Designing a minibinder against a TonB C-terminal domain

The target is a TonB C-terminal domain-containing protein from Flavobacteriales. Its binding site combines strands with neighbouring helices, and the binder is a 64-residue miniprotein.

Target: MKALTLTLSLFIAQFAFGQQIYTGDQVDQHAIYPKNCEKEKSVKDCFSKSISVDLGDLMGDVAEQFKEKSYVTRVNFVINEDGSISDIRSSTNDEFGQKTAKVLEMVFAKNELSDKKIQPAVLNGKNVKMSYSLPVRLQNM

Starting binder: NKKKYYYIIIFYENGEDDEAMEQFFEDLPEEVKRLEEEGADLSQDDVQKVMERMYAEFLKKRAQ

A model of the two together, with the target as the first chain:
């Protein structure tokens, strides 16, 4: 069955020009999070789990500021060809989203200070930009 | 007074508002309560780890 392959090809063609940014589904090798994910069966799953743990570890100050029952945002970012991170941005135009994005920025800064860098995504033998979307919920109990 | 906890959940996609997620949000406080009744002295980090374990199991069941 080649229907999935054809869908992927059409999707890529429609994003066309300049600095193309791919999703994790469009690359040959997903970006690799610097927490021993290179050895895992699914580097994509390891990325999601590991970044989630690192974000959660640093979210304490944000959690203390937000007292309603729950808060939801997404934090989007781009993993560049050299493994650097750009375009860190919350999907919601609110204080929770903005502060969560800043905590994610701190996660990446902490990794940099520890000499831990994301390995960039690969497509057709070349490093490429890969977008990532991280949905985040704070639940107070 | 009552100990207060929070937790951070990272969702991957779809299902944030479905009946199974509502049940998960009800089950988590009950598991924390059960552990405390068994004598556990839970830190905030412990509660986050309990949530992460339960969420991983929830996702596995959902994928089946």
């Amino acid at each position: 069955m080649k229907a999935l392959t054809l869908t992927l090809s059409l999707f890529i063609a429609q994003f066309a020009f300049g600095q193309q940014i791919y999703t994790g589904d469009q690359v040959d090798q997903h970006a690799i999070y610097p927490k021993n994910c290179e050895k895992e069966k699914s580097v994509k799953d390891c990325f999601s789990k590991s970044i989630s743990v690192d974000l959660g570890d640093l979210m304490g100050d944000v959690a203390e500021q937000f007292k309603e029952k729950s808060y939801v945002t997404r934090v989007n970012f781009v993993i560049n060809e050299d493994g650097s991170i750009s375009d860190i941005r919350s999907s919601t135009n609110d204080e929770f989203g903005q502060k969560t994005a800043k905590v994610l920025e701190m996660v990446f800064a902490k990794n940099e200070l520890s000499d831990k860098k994301i390995q960039p995504a690969v497509l057709n033998g070349k490093n490429v930009k890969m977008s990532y979307s991280l949905p985040v919920r704070l639940q107070n109990m | 007074n009552k100990k207060k906890y929070y937790y951070i959940i990272i969702f991957y996609e779809n299902g944030e508002d479905d009946e199974a997620m509502e049940q998960f949000f009800e089950d988590l406080p009950e598991e924390v309560k059960r552990l405390e009744e068994e004598g556990a002295d839970l830190s905030q980090d412990d509660v986050q780890k309990v949530m992460e374990r339960m969420y991983a199991e929830f996702l596995k069941k959902r994928a089946q």

At the outset, the binder's strand pairs with the target's strand from P135 to M141, while binder side chains reach the target's helical residues S48, S52, M59 and A63. All structures and binding effects here are model predictions, not experimental findings. Each step mutates the incumbent, the best design so far, and is compared with it.

If D to F at position 17 went into the binder, would the complex be more or less stable? Prediction: less stable. In the starting design, loop residue D17 has no steady contact with the target. The phenylalanine variant cannot be placed with confidence, so contacts offer no explanation. The mutation is dropped.

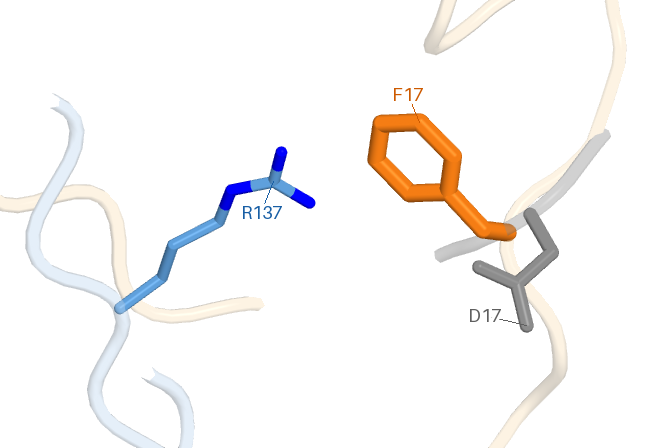
D to F at position 17 near target R137, with the variant overlaid on the earlier pose, the old side chain gray, the new one orange and target residues blue. Throughout, dashed lines are the polar contacts of just the one model drawn; a bond that most other predictions lack is treated as absent in the text.

Does E to L at position 52 leave binding unchanged? Prediction: no, binding goes up. On the binder's second helix, E52 only grazes target V53, and leucine lightly brushes target S52 and V53. Elsewhere, binder Y6 trades target N140 for packing and a backbone hydrogen bond at G60. An uncharged side chain may suit the nearby valine, though such light contact explains little. L52 is carried forward.

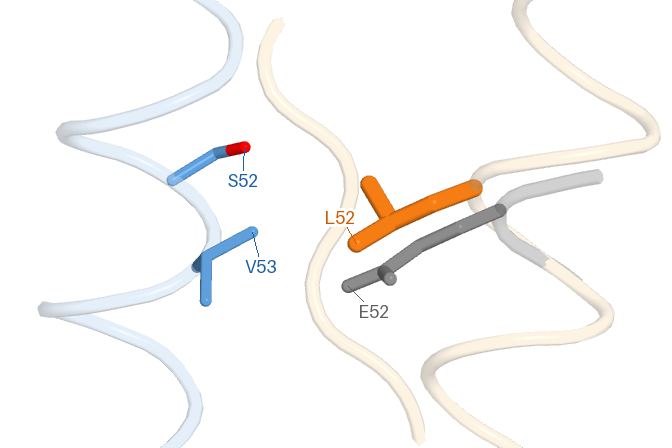
E to L at position 52, with target S52 and V53.

Is D to F at position 17 expected to increase affinity with L52 in place? Prediction: no, a decrease is expected. The aspartate only skims target R137, whereas phenylalanine rests against V72 and R137. However, binder K4 leaves target N140, and Y6 loses its hydrogen bond to target G60. These losses may outweigh the new packing, and D17 stays.

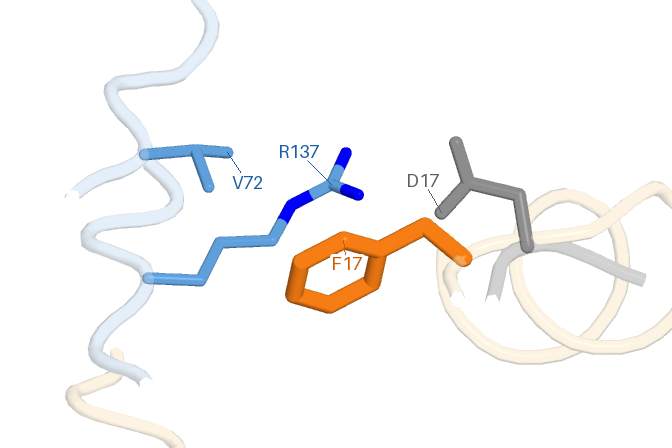
D to F at position 17, with target V72 and R137.

Assuming a variant with F to A at position 11 were built, would it beat the incumbent at binding? Prediction: probably not; it would fall short. Just past the binder's strand, F11 lies against target P135 and R137. Alanine removes the ring, but the variant's placement is too uncertain to say what happens at the interface. F11 remains.

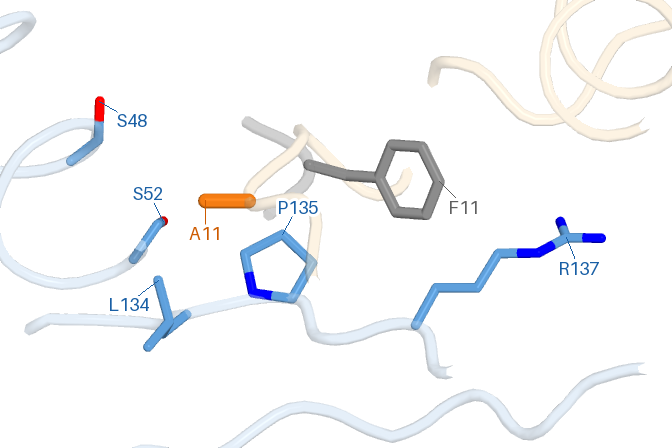
F to A at position 11, with target S48, S52, L134, P135 and R137.

True or false: Q to S at position 48 strengthens binding. Prediction: false; binding gets weaker. Q48, on the binder's second helix, makes glancing contact with target S52 and G56. Serine has less reach, but no reliable pose emerges and the cause is unclear. Q48 is retained.

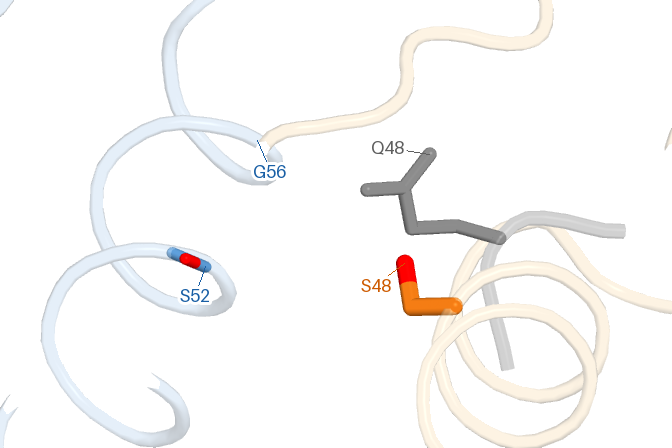
Q to S at position 48, with target S52 and G56.

If Y to P at position 12, G to E at position 15 and P to D at position 29 went in together, would the complex be more or less stable? Prediction: more stable. In the binder's loop, Y12 lies against target K44 and S48, while proline has no steady contact. Position 15 has none before or after, and helix position 29 touches target M141 either way. Binder I8 gains target G56 and F25 gains M141, though K4 and Y5 lose packing. Proline may stiffen the loop, but no single mutation can take the credit. All three are carried forward.

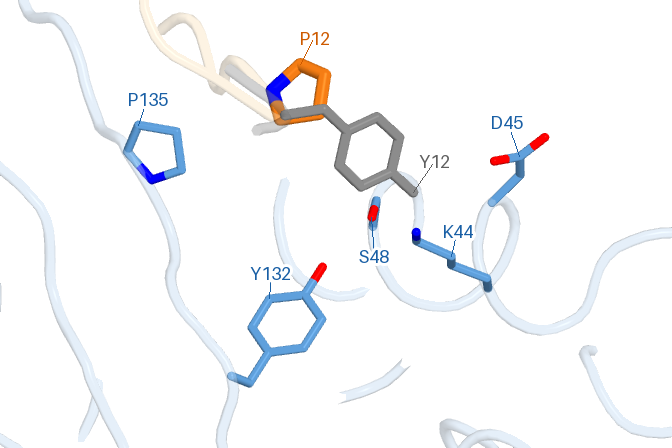
Y to P at position 12, with target K44, D45, S48, Y132 and P135.

Does I to V at position 10 leave binding unchanged? Prediction: no, binding goes up. At the end of the binder's strand, isoleucine contacts target S52, L134 and V136. Valine keeps these, adds I51, and makes a backbone hydrogen bond to S52. Binder I9 now meets target R137, and F11 and P12 meet S48. The smaller branched side chain plausibly lets the strand settle closer. V10 joins the incumbent.

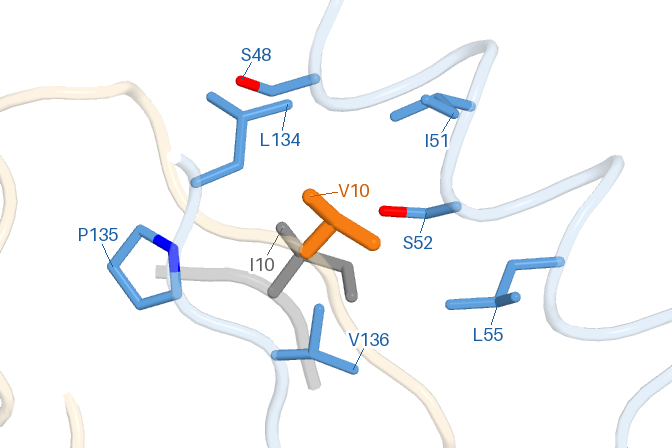
I to V at position 10, with target S48, I51, S52, L55, L134, P135 and V136.

Is F to A at position 11 expected to increase affinity in this incumbent? Prediction: yes, an increase is expected. Alanine keeps the backbone pairing and packing with target P135 but gives up R137 and a hydrogen bond to S48. Binder E22 also loses its salt bridge to R137. These losses do not explain a gain, and the reversal suggests that the ring's value depends on the surrounding sequence. A11 is kept.

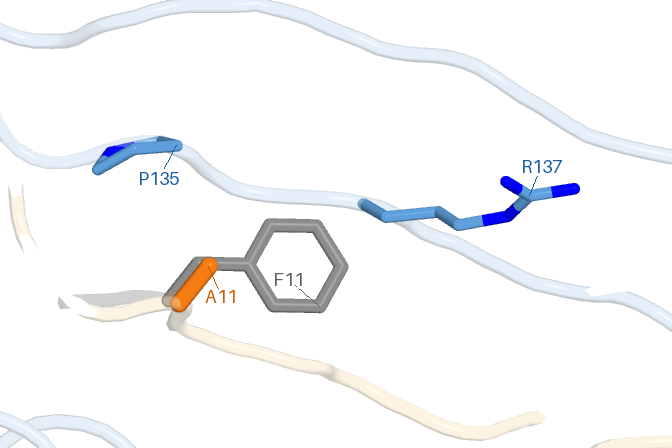
F to A at position 11, with target P135 and R137.

Assuming a variant with Y to H at position 5 were built, would it beat the incumbent? Prediction: probably not; it would fall far short. Both residues pair the start of the binder's strand with the backbone of target M141. Farther off, binder E13 loses its hydrogen bond to target S133, and D17 its salt bridge to R137. Tyrosine may support the strand better, but the local contacts do not show why. Y5 stays.

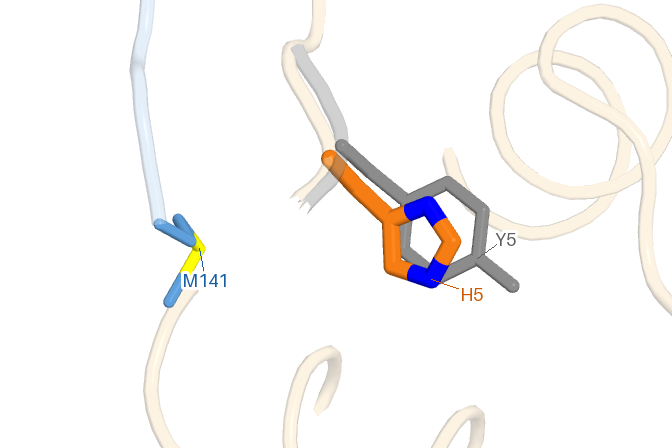
Y to H at position 5, with target M141.

True or false: P to E at position 12 strengthens binding. Prediction: false; binding gets weaker. The loop proline just brushes target S48 and P135. Glutamate hydrogen-bonds to S48 but brings its negative charge close to target D45, and the links from binder E13 and D17 to target R74, S133 and R137 disappear. Repulsion and a looser loop are both plausible causes. P12 remains.

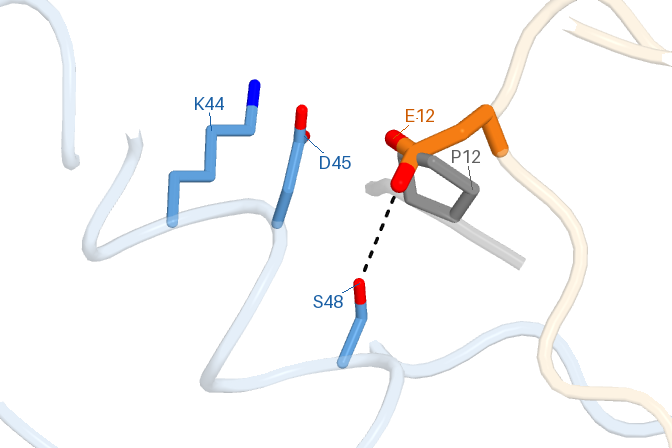
P to E at position 12, with target K44, D45 and S48.

If Y to Q at position 7 went in, would the complex be more or less stable? Prediction: much less stable. Binder Y7 pairs its backbone with target Q139 and packs against M141. Glutamine keeps only the pairing, although binder L28 now reaches M141. A flexible polar side chain is probably a poor substitute for a ring beside methionine. Y7 is retained.

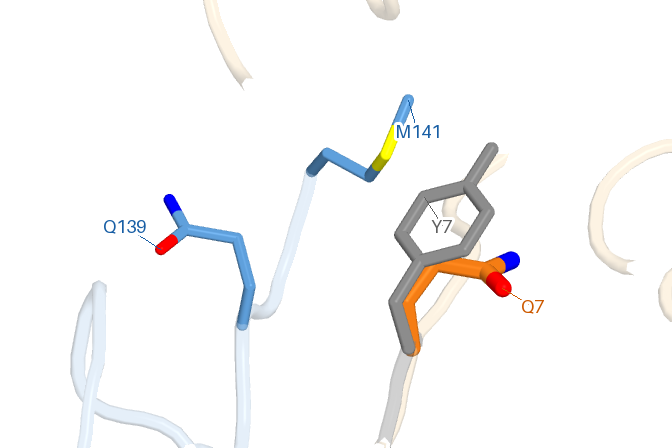
Y to Q at position 7, with target Q139 and M141.

Does D to E at position 17 leave binding unchanged? Prediction: no, binding drops sharply. In this incumbent, D17 forms a salt bridge with target R137. Glutamate has the same charge but finds no steady partner, while binder A11 loses packing on target P135 and E13 leaves S133. Charge alone seems insufficient without the right geometry. The mutation is discarded.

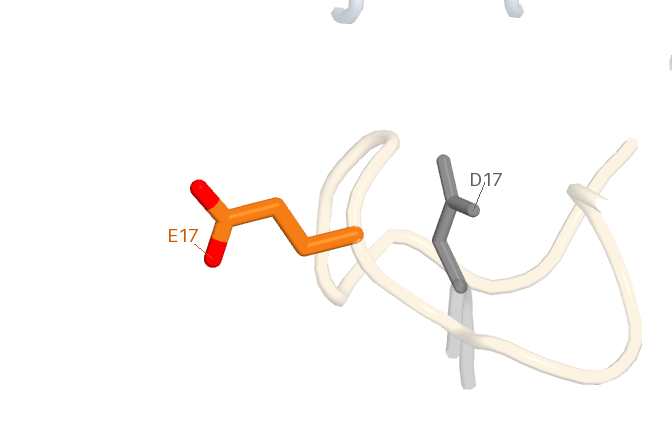
D to E at position 17, with the earlier binder overlaid on the new pose and no target residue near enough to draw.

Is Y to T at position 7 expected to increase affinity? Prediction: no, a decrease is expected. Threonine preserves the pairing with target Q139 but loses M141, as does binder F25. Binder Y5, L28 and V32 contact M141 instead. This substitute packing, or threonine's preference for strands, may explain why the predicted loss is smaller than with glutamine. Y7 stays.

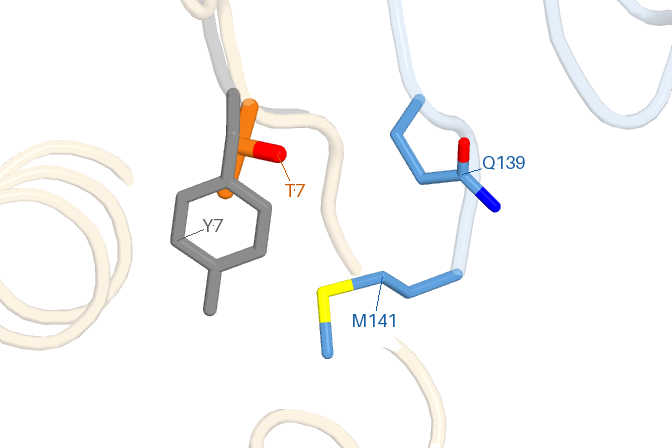
Y to T at position 7, with target Q139 and M141.

Assuming a variant with Y to A at position 7 were built, would it beat the incumbent? Prediction: probably not; it would fall far short. Pairing with target Q139 survives, but position 7, F25 and D29 of the binder all lose target M141. New contacts from binder L28 to M141 and E22 to R137 apparently cannot compensate. The tyrosine, which seems to organize the packing around M141, remains.

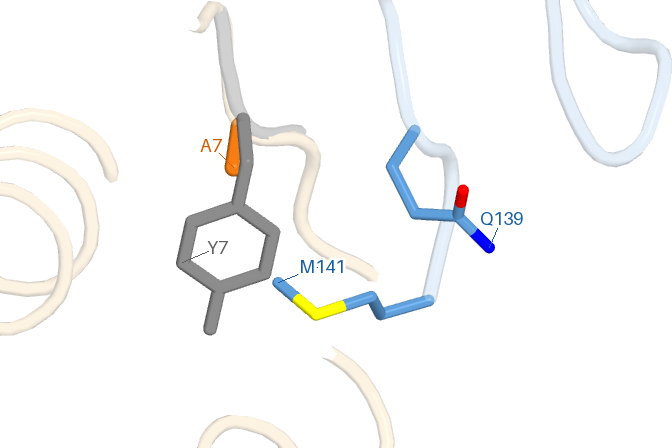
Y to A at position 7, with target Q139 and M141.

True or false: K to L at position 3 strengthens binding. Prediction: false; binding gets weaker. Near the binder's N terminus, lysine only grazes target M141. Leucine packs against N140 and M141, and binder K4 gains backbone pairing with M141. Yet binder E13 and D17 lose their bonds to target S133 and R137, so gains at this end may come at the loop's expense. K3 is retained.

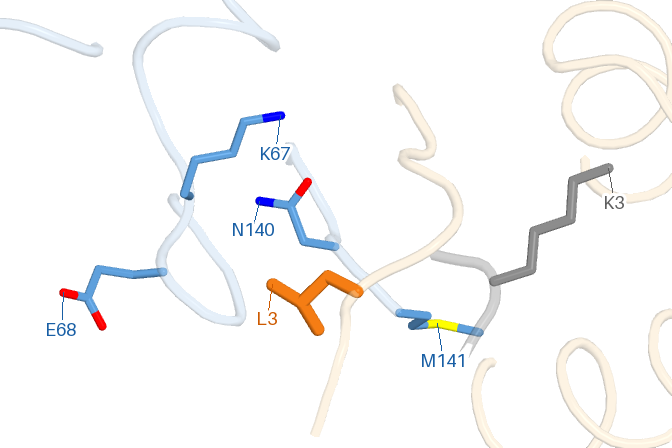
K to L at position 3, with the earlier binder overlaid on the new pose and target K67, E68, N140 and M141 drawn.

If D to F at position 17 went into the present incumbent, would the complex be more or less stable? Prediction: more stable. The salt bridge to target R137 gives way to packing against V72, P135, V136 and R137. Binder E13 moves from target R74 and S133 to a hydrogen bond with H30, and E15 makes a backbone hydrogen bond to R74. The ring covers a broader, largely nonpolar patch than before, perhaps because A11 leaves room, although other mutations have also intervened. F17 is carried forward.

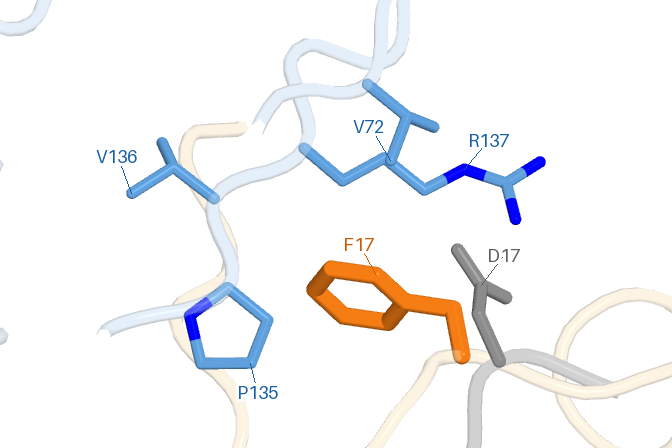
D to F at position 17, with target V72, P135, V136 and R137.

Does E to K at position 15 leave binding unchanged? Prediction: no, binding drops sharply. Loop residue E15 has a backbone hydrogen bond to target R74, whereas lysine has no steady contact. Binder E13 gains a salt bridge to R74 but loses target H30 and Y132. A positive charge near the arginine may unsettle the loop. E15 stays.

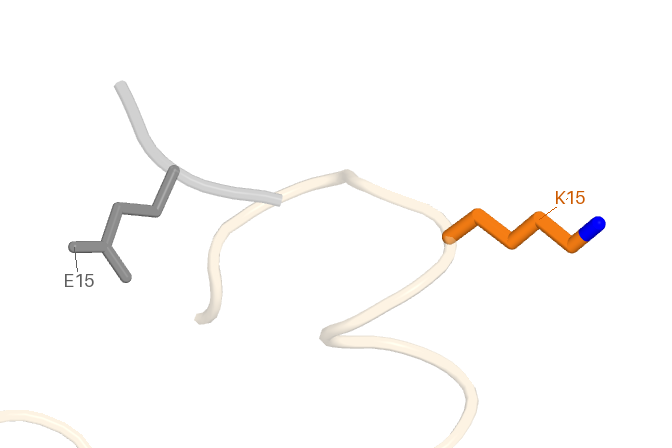
E to K at position 15, with the earlier binder overlaid on the new pose and no target residue near enough to draw.

Is E to Y at position 15 expected to increase affinity? Prediction: no, a large decrease is expected. Tyrosine loses the bond to target R74 and only skims P135. Binder I9 and E13 also lose target R137 and H30, respectively. Since tyrosine is neutral, repulsion cannot be the whole story at this position, and loop shape probably matters too. E15 remains.

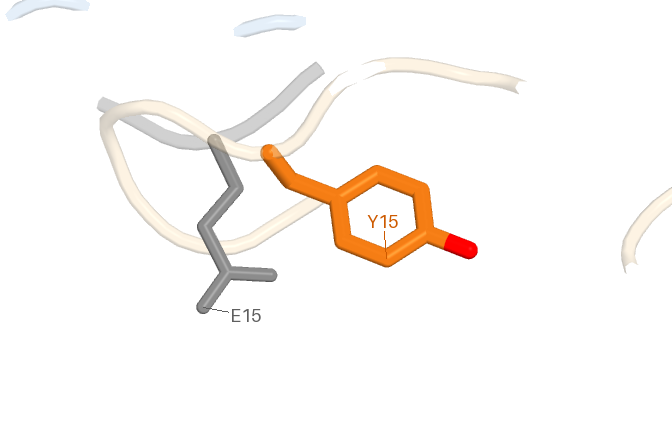
E to Y at position 15, with no target residue near enough to draw.

Assuming a variant with E to G at position 15 were built, would it beat the incumbent? Prediction: probably not; it would fall short. Glycine keeps the backbone bond to target R74, which may explain a milder predicted loss than with lysine or tyrosine. Binder Y6 gains target G56, M59 and G60, but I9 loses R137, F25 loses M141, and E13 again loses H30. Glutamate seems to hold the loop in place best and is retained.

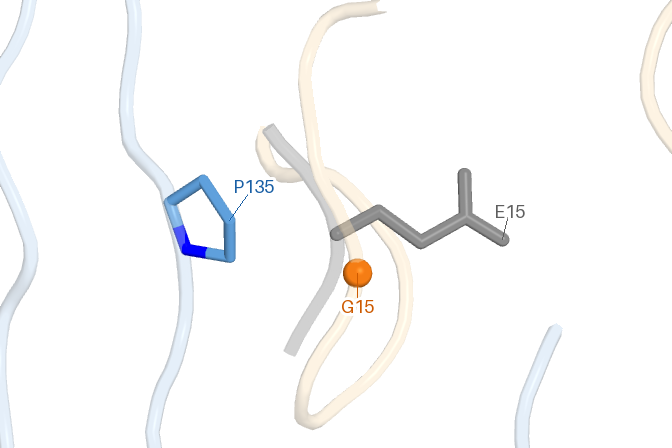
E to G at position 15, with target P135.

The best design overall carries V10, A11, P12, E15, F17, D29 and L52. It is predicted to bind far better than the starting design, with a confidently modelled interface.

Final binder: NKKKYYYIIVAPENEEFDEAMEQFFEDLDEEVKRLEEEGADLSQDDVQKVMLRMYAEFLKKRAQ

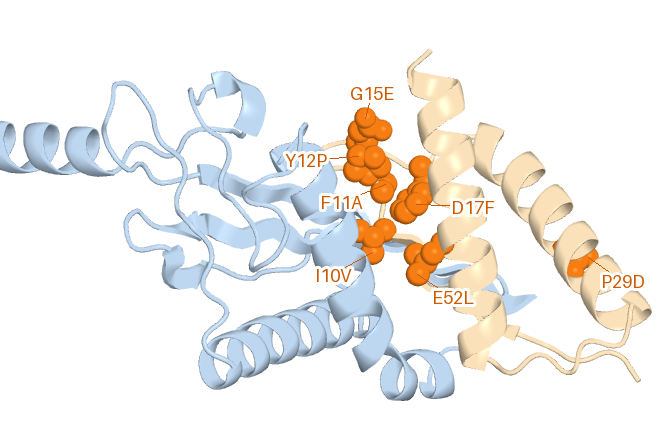
The final complex, with the target pale blue, the binder pale orange and side chains that differ from the start shown as orange spheres.

The predictions favor a binder strand whose positions 5, 7, 9 and 11 pair with the backbone of target M141, Q139, R137 and P135, continued by binder N14 pairing with target S133. Binder Y6, I8 and a compact V10 supply hydrophobic packing against the target's helix and L134 or L138. Tyrosine is favored at positions 5 and 7, with Y7, F25 and D29 gathered around target M141, and leucine is preferred to glutamate at binder position 52.

In the loop, the predictions favor a small residue at 11, proline at 12, and phenylalanine at 17 over target V72 and P135 to R137, although A11 and F17 help only after other mutations are in place. Binder glutamates suit the polar surroundings: E13 at target H30, E15 and E16 at R74, and helix residue E22 at R137. The predictions disfavor removing the ring at 7, placing an acid at 12 beside target D45, replacing E15 with lysine, tyrosine or glycine, and adding N-terminal packing at the cost of the loop's contacts.